# Designing a helical minibinder against UreE

The surface covered by this binder is a patch of beta strands and adjoining loops on the bacterial urease accessory protein UreE, where nonpolar side chains lie beside polar and charged ones.

Target sequence: MVIFDHRLETVPDATTWDLPLTAEERGRTRYRFDKPGFPSLFIQLPRGSFLRPGDCLGSPTGETITILAADEPLLHLTSGDRLILLKAAYHLGNRHVPLEVNLDYLRLAPDPVLADMLRGLGVRVAEITAPFFPERGAFHSH

Starting binder, 67 residues: DEEEYKEILEPYQEIVDYLKENPNPEAAKGFLERLEEFVEEYKEEFKEFGLYEEALEIVKKARELLQ

A model of the two together, with the target as the first chain:
């Protein structure tokens, strides 16, 4: 059993393990997981900690871990009309939906009701499996 | 939940036992500082679940690594 209880200030060339976490899991201050090929791993960081892909953590026993973004189910939103995507981002933001924002596409967690609404707005909606990088909300910074 | 907090203390005890058998003063100092911060941060939860004395005993053992 290994506890990762601190961040590494200097990024090492390689770590003992790479740990894929979903966007939701990267927001947890305390997390236990048991995966094939790993000992039981604990992440134990101060309250309000947030993990970004590429963050490296250390253990008092010498092990190190790199946080990665896991593949997860997502809706991938596109349109030939960028104004439609801008409007979609506004409506999703107004509903406080975690949203990955890029110039040519948006992504969010699967939701059949939102998918239908987005199609009604003229958005092309595809189901994909990919890493998820939602925008941090302005209110989360407070 | 109580069981979740109890499960967290066991790994900390294992780290104390490891560092006792594998002396590393710099690692022990860093570990003690982080353990003290963790126990203080979750003090009320540990008290609520009757685990605070157990947590303090682990801190005491970790301090002994530096003496």
């Amino acid at each position: 059993m290994v506890i990762f209880d601190h961040r590494l200030e200097t990024v090492p060339d390689a770590t003992t393990w790479d740990l894929p976490l979903t966007a939701e899991e990267r927001g947890r201050t305390r997390y236990r997981f048991d995966k094939p090929g790993f000992p039981s791993l604990f992440i134990q960081l101060p309250r309000g900690s947030f993990l970004r892909p590429g963050d490296c953590l250390g253990s008092p026993t010498g092990e190190t871990i790199t946080i990665l973004a896991a593949d997860e189910p997502l809706l991938h939103l596109t349109s030939g009309d960028r104004l439609i995507l801008l409007k979609a981002a506004y409506h999703l933001g107004n509903r406080h939906v975690p949203l990955e924002v890029n110039l040519d596409y948006l992504r969010l967690a699967p939701d059949p009701v939102l998918a239908d609404m987005l199609r009604g707005l003229g958005v092309r909606v595809a189901e994909i499996t990919a890493p998820f990088f939602p925008e941090r909300g302005a209110f989360h910074s407070h | 939940d109580e069981e979740e907090y109890k499960e967290i203390l066991e790994p900390y005890q294992e780290i104390v036992d490891y560092l006792k058998e594998n002396p590393n003063p710099e690692a022990a100092k860093g570990f003690l500082e982080r353990l003290e911060e963790f126990v203080e941060e979750y003090k009320e939860e540990f008290k609520e679940f009757g685990l605070y004395e157990e947590a303090l005993e682990i801190v005491k053992k970790a301090r002994e690594l530096l003496q």

At the start, the binder's first helix lay against target residues R30, F42, I3, P60 and T61, while its second reached D5, H6, P60 and R47. All structures and binding effects here were model predictions, and experiments might show something different. Each mutant was built from and compared with the best design up to that point, called the current lead.

## 1. I8L/F31Y/R34Q

Binder I8 rested on target R30, and F31 on target P60. Binder R34 formed a salt bridge with target D5 and a hydrogen bond with H6.

The mutant scored below the starting design, which remained the current lead. It could not be placed reliably on the target. Glutamine cannot form a salt bridge, a plausible cost, although any of the mutations could have contributed.

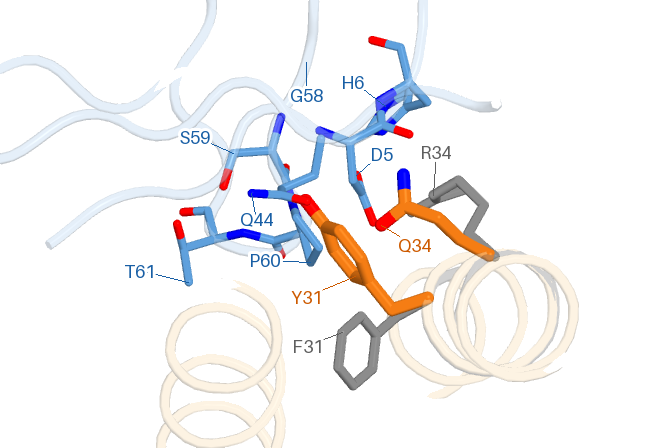
R34Q and F31Y near target D5, H6 and P60, with the mutant laid onto the earlier pose; old side chains are gray, new ones orange and target residues blue. These views use one predicted model apiece and draw its polar contacts as dashes; the text follows the consensus of the predictions, so the two can differ.

## 2. Y18F

Binder Y18, on the first helix, leaned against T61 in a target loop.

The modelled interface was essentially unchanged, and the mutation was not kept. F18 still met T61, and binder F38 picked up target Q44. Phenylalanine is tyrosine without the hydroxyl, so that group probably contributed little.

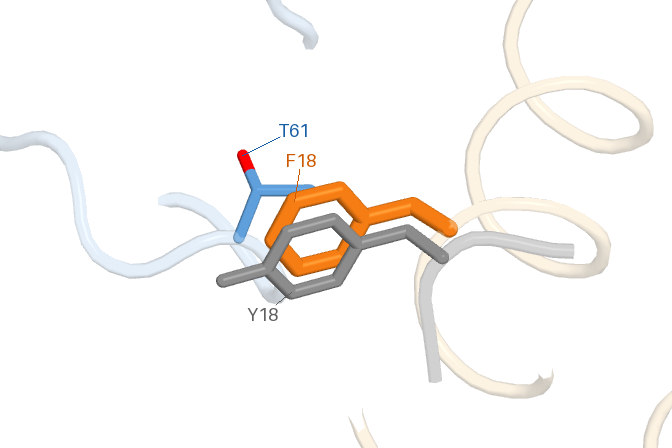
Y18F beside target T61.

## 3. Y42D

Binder Y42, on the second helix, lay against target R47.

The modelled interaction became far stronger, and this mutant took over as the current lead. D42 formed salt bridges with target R30 and R47, suggesting that these positively charged arginines were better served by a carboxylate than by a ring. Nearby contacts rearranged too: binder E4 and I8 left R30, I8 settled on target F42, and binder F38 met R30 and Q44.

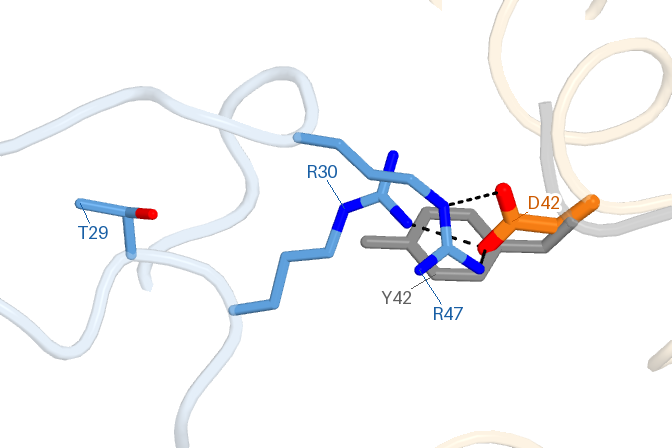
Y42D with target R30 and R47.

## 4. I15R

Binder I15 sat against target I3 and P60, both nonpolar.

This mutant was far less likely to bind, by the model, and was discarded. No dependable pose emerged. A long, charged side chain was probably a poor fit for a hydrophobic spot, where it would give up water without gaining a suitable partner.

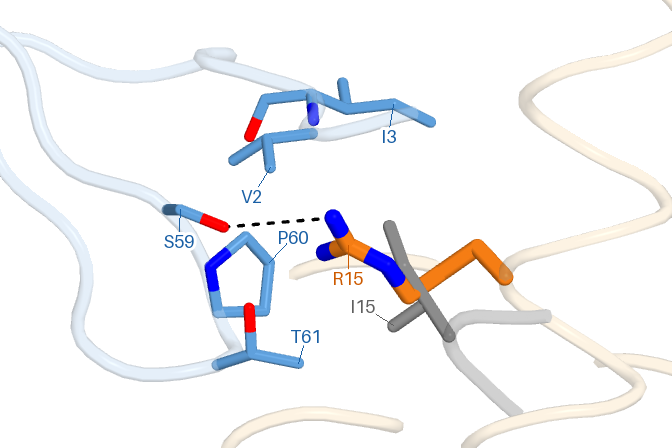
I15R near target I3 and P60.

## 5. P11A/D42E/F46L

Binder P11 touched target M1, I3 and F42, and binder D42 paired with the target's R30 and R47. Binder F46 had no consistent partner on the target.

The combination underperformed the current lead in silico and was dropped. A11 retained only I3, while E42 kept the salt bridges and also lay along R30. L46 stayed off the target. Thinner packing at position 11 or a change within the binder at position 46 could have been responsible.

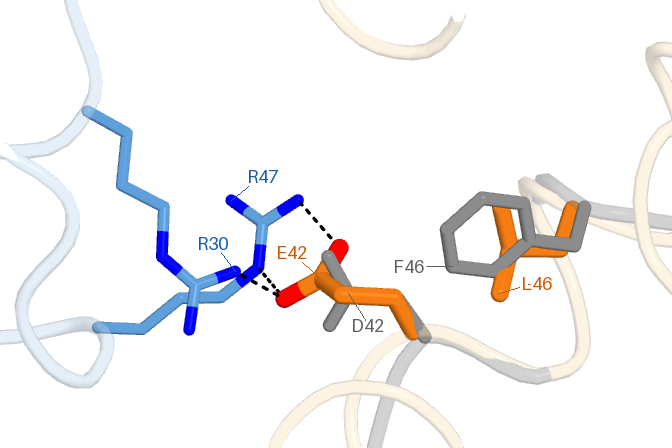
D42E and F46L, shown with target R30 and R47.

## 6. E7Y/R34G/F38Y

Binder E7 formed a salt bridge with target R32. Binder R34 engaged target D5 and H6, and F38 lay across target R30 and Q44.

The mutant scored far below the current lead, and its position on the target was uncertain. It removed charged partners for both R32 and D5 and put flexible glycine into a helix. Each was a plausible liability, but none was tested alone.

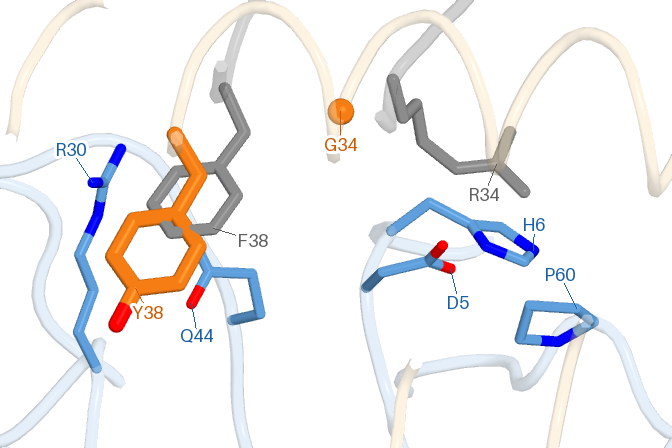
R34G and F38Y near target D5, H6, R30 and Q44.

## 7. E4S/F31H/D42N

Binder E4 only grazed target Y31, binder F31 rested on target P60, and binder D42 paired with target R30 and R47.

By the model, binding became much less likely, and no credible pose was found. Asparagine resembles aspartate in shape but lacks its charge, so it could not preserve the salt bridges. The more polar histidine may also have suited P60 poorly.

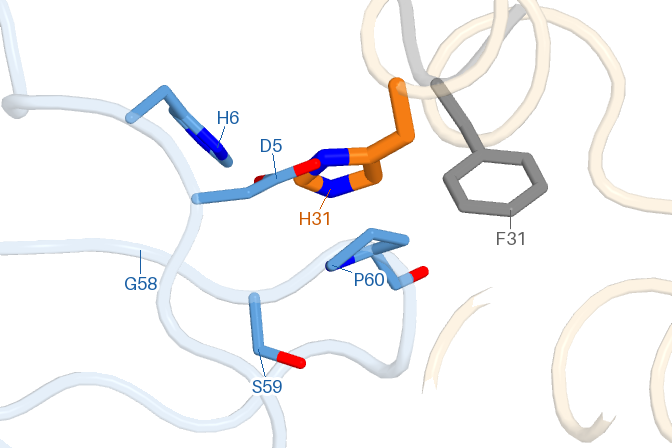
F31H near target P60, D5 and H6, with the mutant laid onto the earlier pose.

## 8. P11A/Y12N/D42E

Binder P11 contacted target M1, I3 and F42, and neighboring Y12 touched I3. Binder D42 was paired with the target arginines R30 and R47.

The modelled interface improved, making this the current lead. A11 touched M1 and I3, and N12 formed a hydrogen bond with target Q44. E42 kept the salt bridges, and both it and binder E41 lay against R30.

Mutant 5 had shared P11A and D42E, but carried F46L instead of Y12N. The comparison suggested that the new amide pairing helped, though it could also have reflected harm done by F46L.

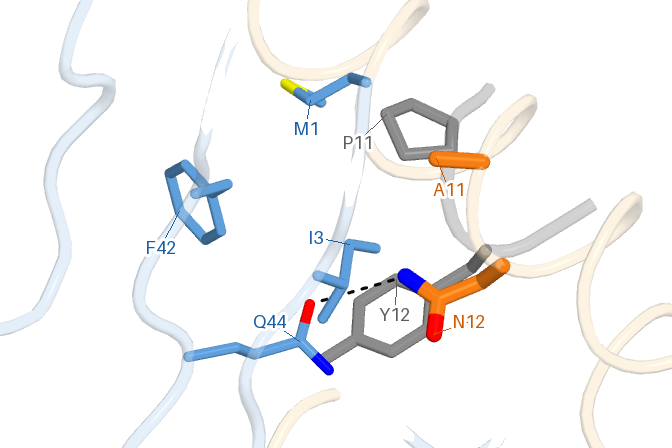
P11A and Y12N with target M1, I3, F42 and Q44.

## 9. N12V/R34H/F38Q

Binder N12 was hydrogen-bonded to target Q44, R34 lay against target D5 and H6, and F38 covered target R30 and Q44.

This mutant underperformed badly in silico, yielding no trustworthy pose. Valine's side chain cannot hydrogen-bond, histidine is a short and mostly neutral substitute for arginine, and glutamine lacks an aromatic face. Any of these could have undermined the interface.

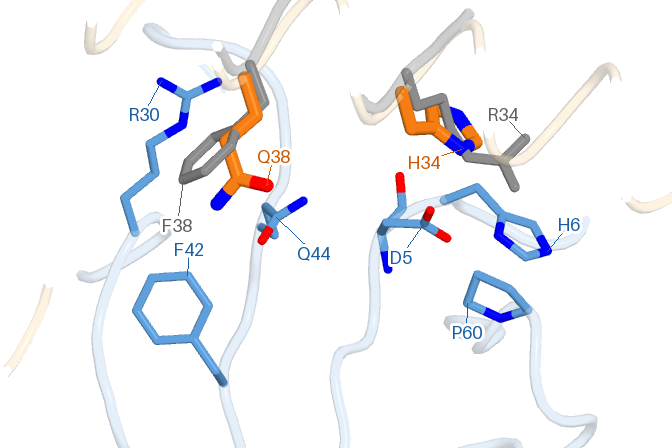
R34H and F38Q near target D5, H6, R30 and Q44, with the mutant laid onto the earlier pose.

## 10. E4P/E37K/E45W

Binder E4 brushed target R32 and F42, E37 touched target P46, and E45 formed a salt bridge with target R47.

The modelled interaction got weaker, so the current lead stood. P4 and K37 made no lasting contact with the target, and W45 only skimmed R47. Removing acids and adding a lysine near an arginine-rich surface probably made the charges less complementary.

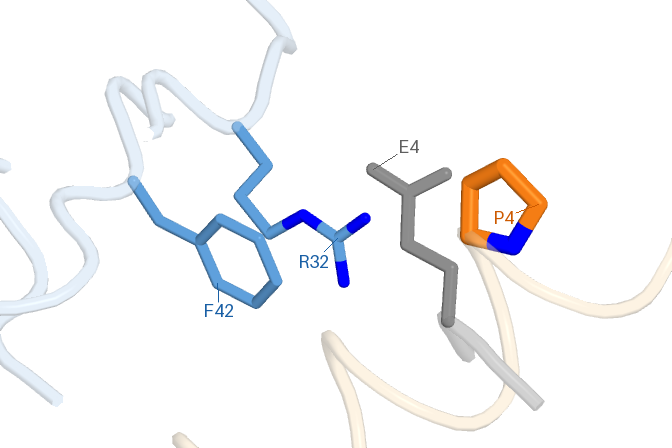
E4P near target R32 and F42.

## 11. E7S/Y18N/F31T

Binder E7 paired with target R32, while the rings of Y18 and F31 rested on target T61 and P60, respectively.

The modelled interface deteriorated sharply, and the mutant was set aside. The binder shifted: S7 met target F42, N18 lost T61, and T31 hardly reached P60. Binder I15 also left P60, and binder E4 and Y5 engaged target R30 as E41 let go. The smaller side chains may have been unable to hold the earlier pose.

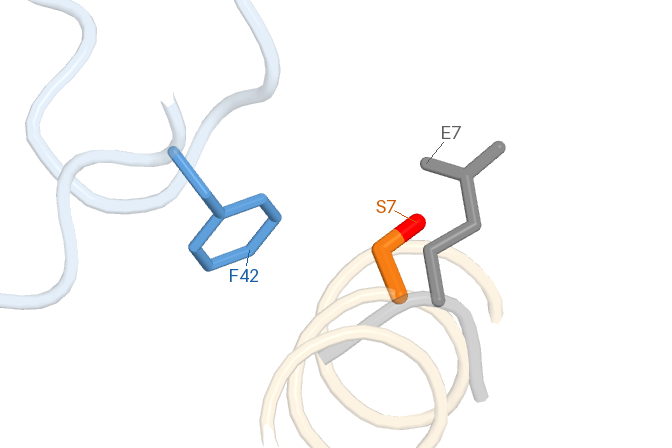
E7S near target F42, with the old binder laid onto the new pose.

## 12. E7Y/I8L/E41D

Binder E7 formed its salt bridge with target R32, and I8 touched target M1 and F42. Binder E41 paired with target R30 and hydrogen-bonded to the backbone of R47.

The mutant scored below the current lead and was not kept. Y7 lay against R32 and F42 without the charge pairing, and L8 touched only F42. D41 still paired with R30 but lost R47, perhaps because aspartate is shorter. Binder A11 traded target I3 for F42, and E14 reached M1. The added packing apparently did not repay the losses.

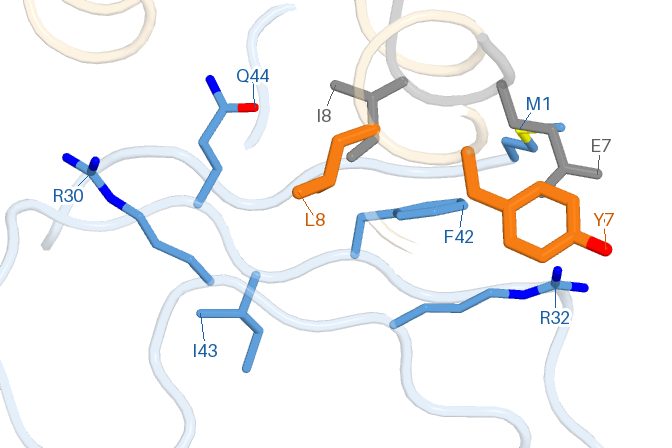
I8L and E7Y with target M1, R30, R32 and F42.

## 13. I8F/V39P/E42F

Binder I8 contacted target M1 and F42, V39 had no regular target contact, and E42 paired with target R30 and R47.

The model rated this mutant far less likely to bind and could not settle on a pose. It lacked the acid facing the arginines, and proline may have distorted the second helix. With such changes alongside it, I8F could not be judged separately.

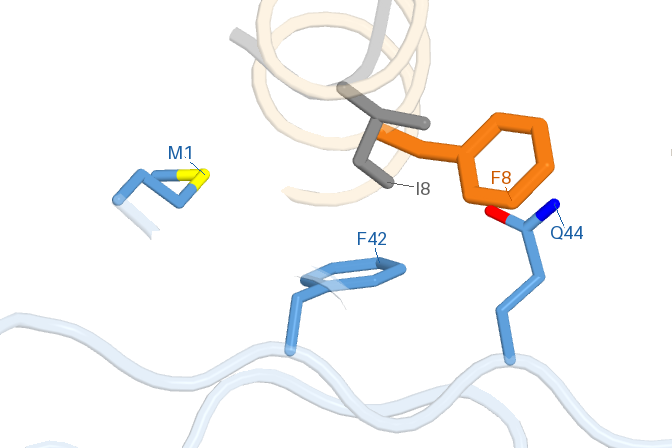
I8F near target M1, F42 and Q44.

## 14. A11I

Binder A11 presented its methyl group to target M1 and I3.

The modelled interaction became much weaker, and alanine stayed. I11 touched M1, I3 and also target F42, while binder E41 stopped lying against target R30. The contacts did not readily explain so large a drop. Isoleucine may have wedged the helix outward where compact alanine and proline fitted, a reminder that extra contact need not mean a better fit.

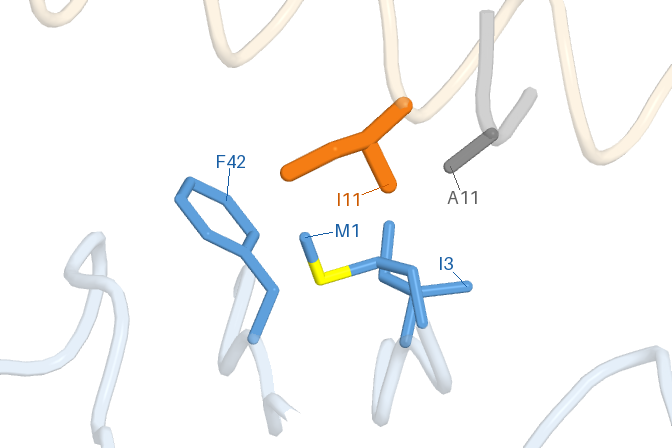
A11I against target M1, I3 and F42.

## 15. Y18E

The ring of binder Y18 rested on target T61.

The mutant underperformed in silico, leaving the current lead in place. E18 still reached T61, but binder E41 no longer lay against target R30. Since phenylalanine had been tolerated here, a ring probably covered this loop better than a flexible acid did.

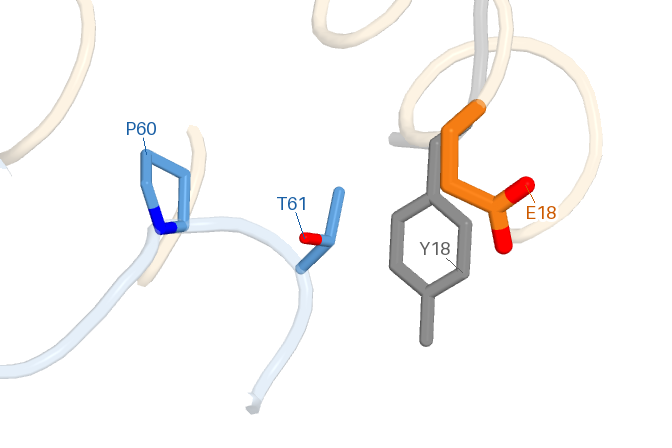
Y18E near target P60 and T61.

## 16. E4I/I8L/E21K

Binder E4 made only glancing contact with target R32 and F42, and I8 touched target M1 and F42. Binder E21 had no steady partner on the target.

This mutant outperformed the current lead in silico and replaced it. I4 nestled against target Y31 and F42, L8 met R30 and F42, and K21 stayed off the target. Binder E7 and A11 also reached F42, and Y5 hydrogen-bonded to target R47, though E41 lost its packing against R30.

Fuller hydrophobic cover of the target's F42 was a likely reason. I8L had also appeared in mutants that scored below their leads, so its own contribution remained unclear.

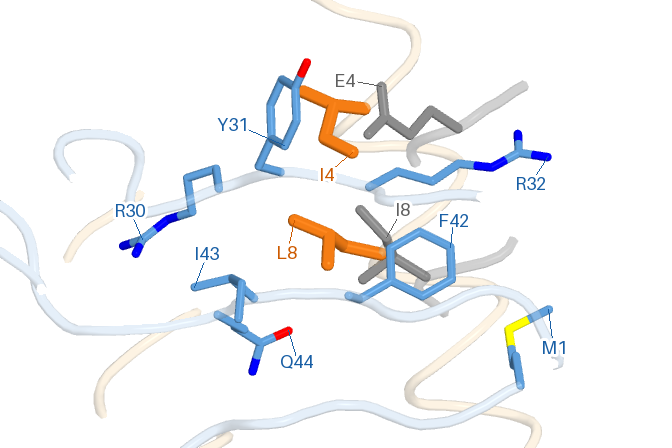
I8L and E4I with target R30, Y31 and F42.

## 17. E14Q/Y18E/L19F

Binder E14 touched target M1, Y18 lay on target T61, and L19 just reached target P60.

The mutant scored about level with the current lead and was not adopted. Q14 kept M1, E18 only brushed T61, and F19 rested on P60, while binder I4 gained target R30. The new ring may have offset the loss of tyrosine, although Y18E had been tested alone only in an earlier lead.

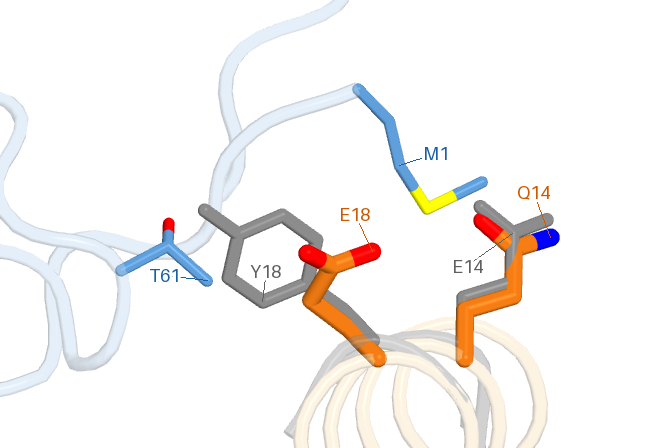
E14Q and Y18E with target M1 and T61.

## 18. E14Q

Binder E14 lay against M1, the target's first residue.

The modelled interaction was about as strong as before, and glutamate was retained. Q14 made the same contact, suggesting that charge mattered little at this position.

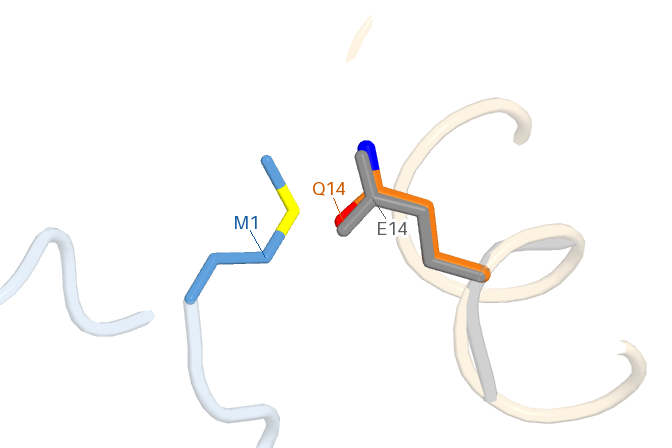
E14Q beside target M1.

## The final design and what UreE asks of a binder

The best design was mutant 16, carrying E4I/I8L/P11A/Y12N/E21K/Y42E relative to the start. It scored far above the starting design, and its interface was predicted with confidence.

Final sequence: DEEIYKELLEANQEIVDYLKKNPNPEAAKGFLERLEEFVEEEKEEFKEFGLYEEALEIVKKARELLQ

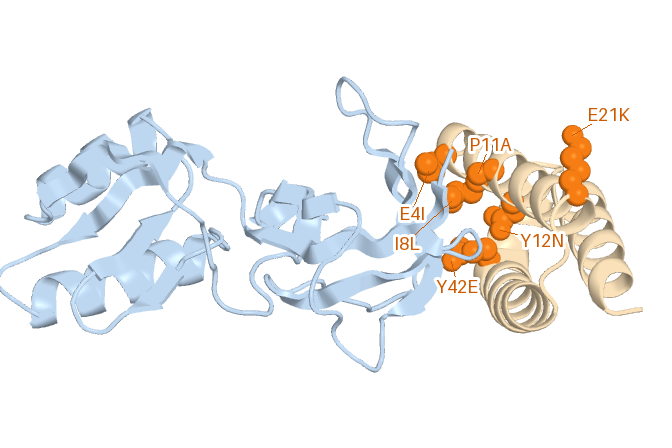
The final complex, with the target pale blue, the binder pale orange and side chains that differ from the start as orange spheres.

The predictions favored an acid at binder position 42, facing target R30 and R47, the clearest gain from a single mutation. Binder E41 reinforced that region, while E7 paired with target R32 and R34 with target D5. Mutants that removed these charges at positions 7, 34 or 42 fared poorly, though always with other mutations present.

Along the first helix, the predictions favored aliphatic side chains at positions 4 and 8 around target F42, a compact residue at 11, and a hydrophobic one at 15 against target I3 and P60. The best design also offered target Q44 an amide at binder position 12, and kept aromatic rings at 18, 31 and 38 against target T61, P60 and R30/Q44, respectively. Position 14 accepted either glutamate or glutamine.

The clearest things to avoid, by the model, were arginine at binder position 15, isoleucine at 11 and, less severely, glutamate at 18 on its own. Glycine or proline within the second helix was also suspect, although neither was tested in isolation.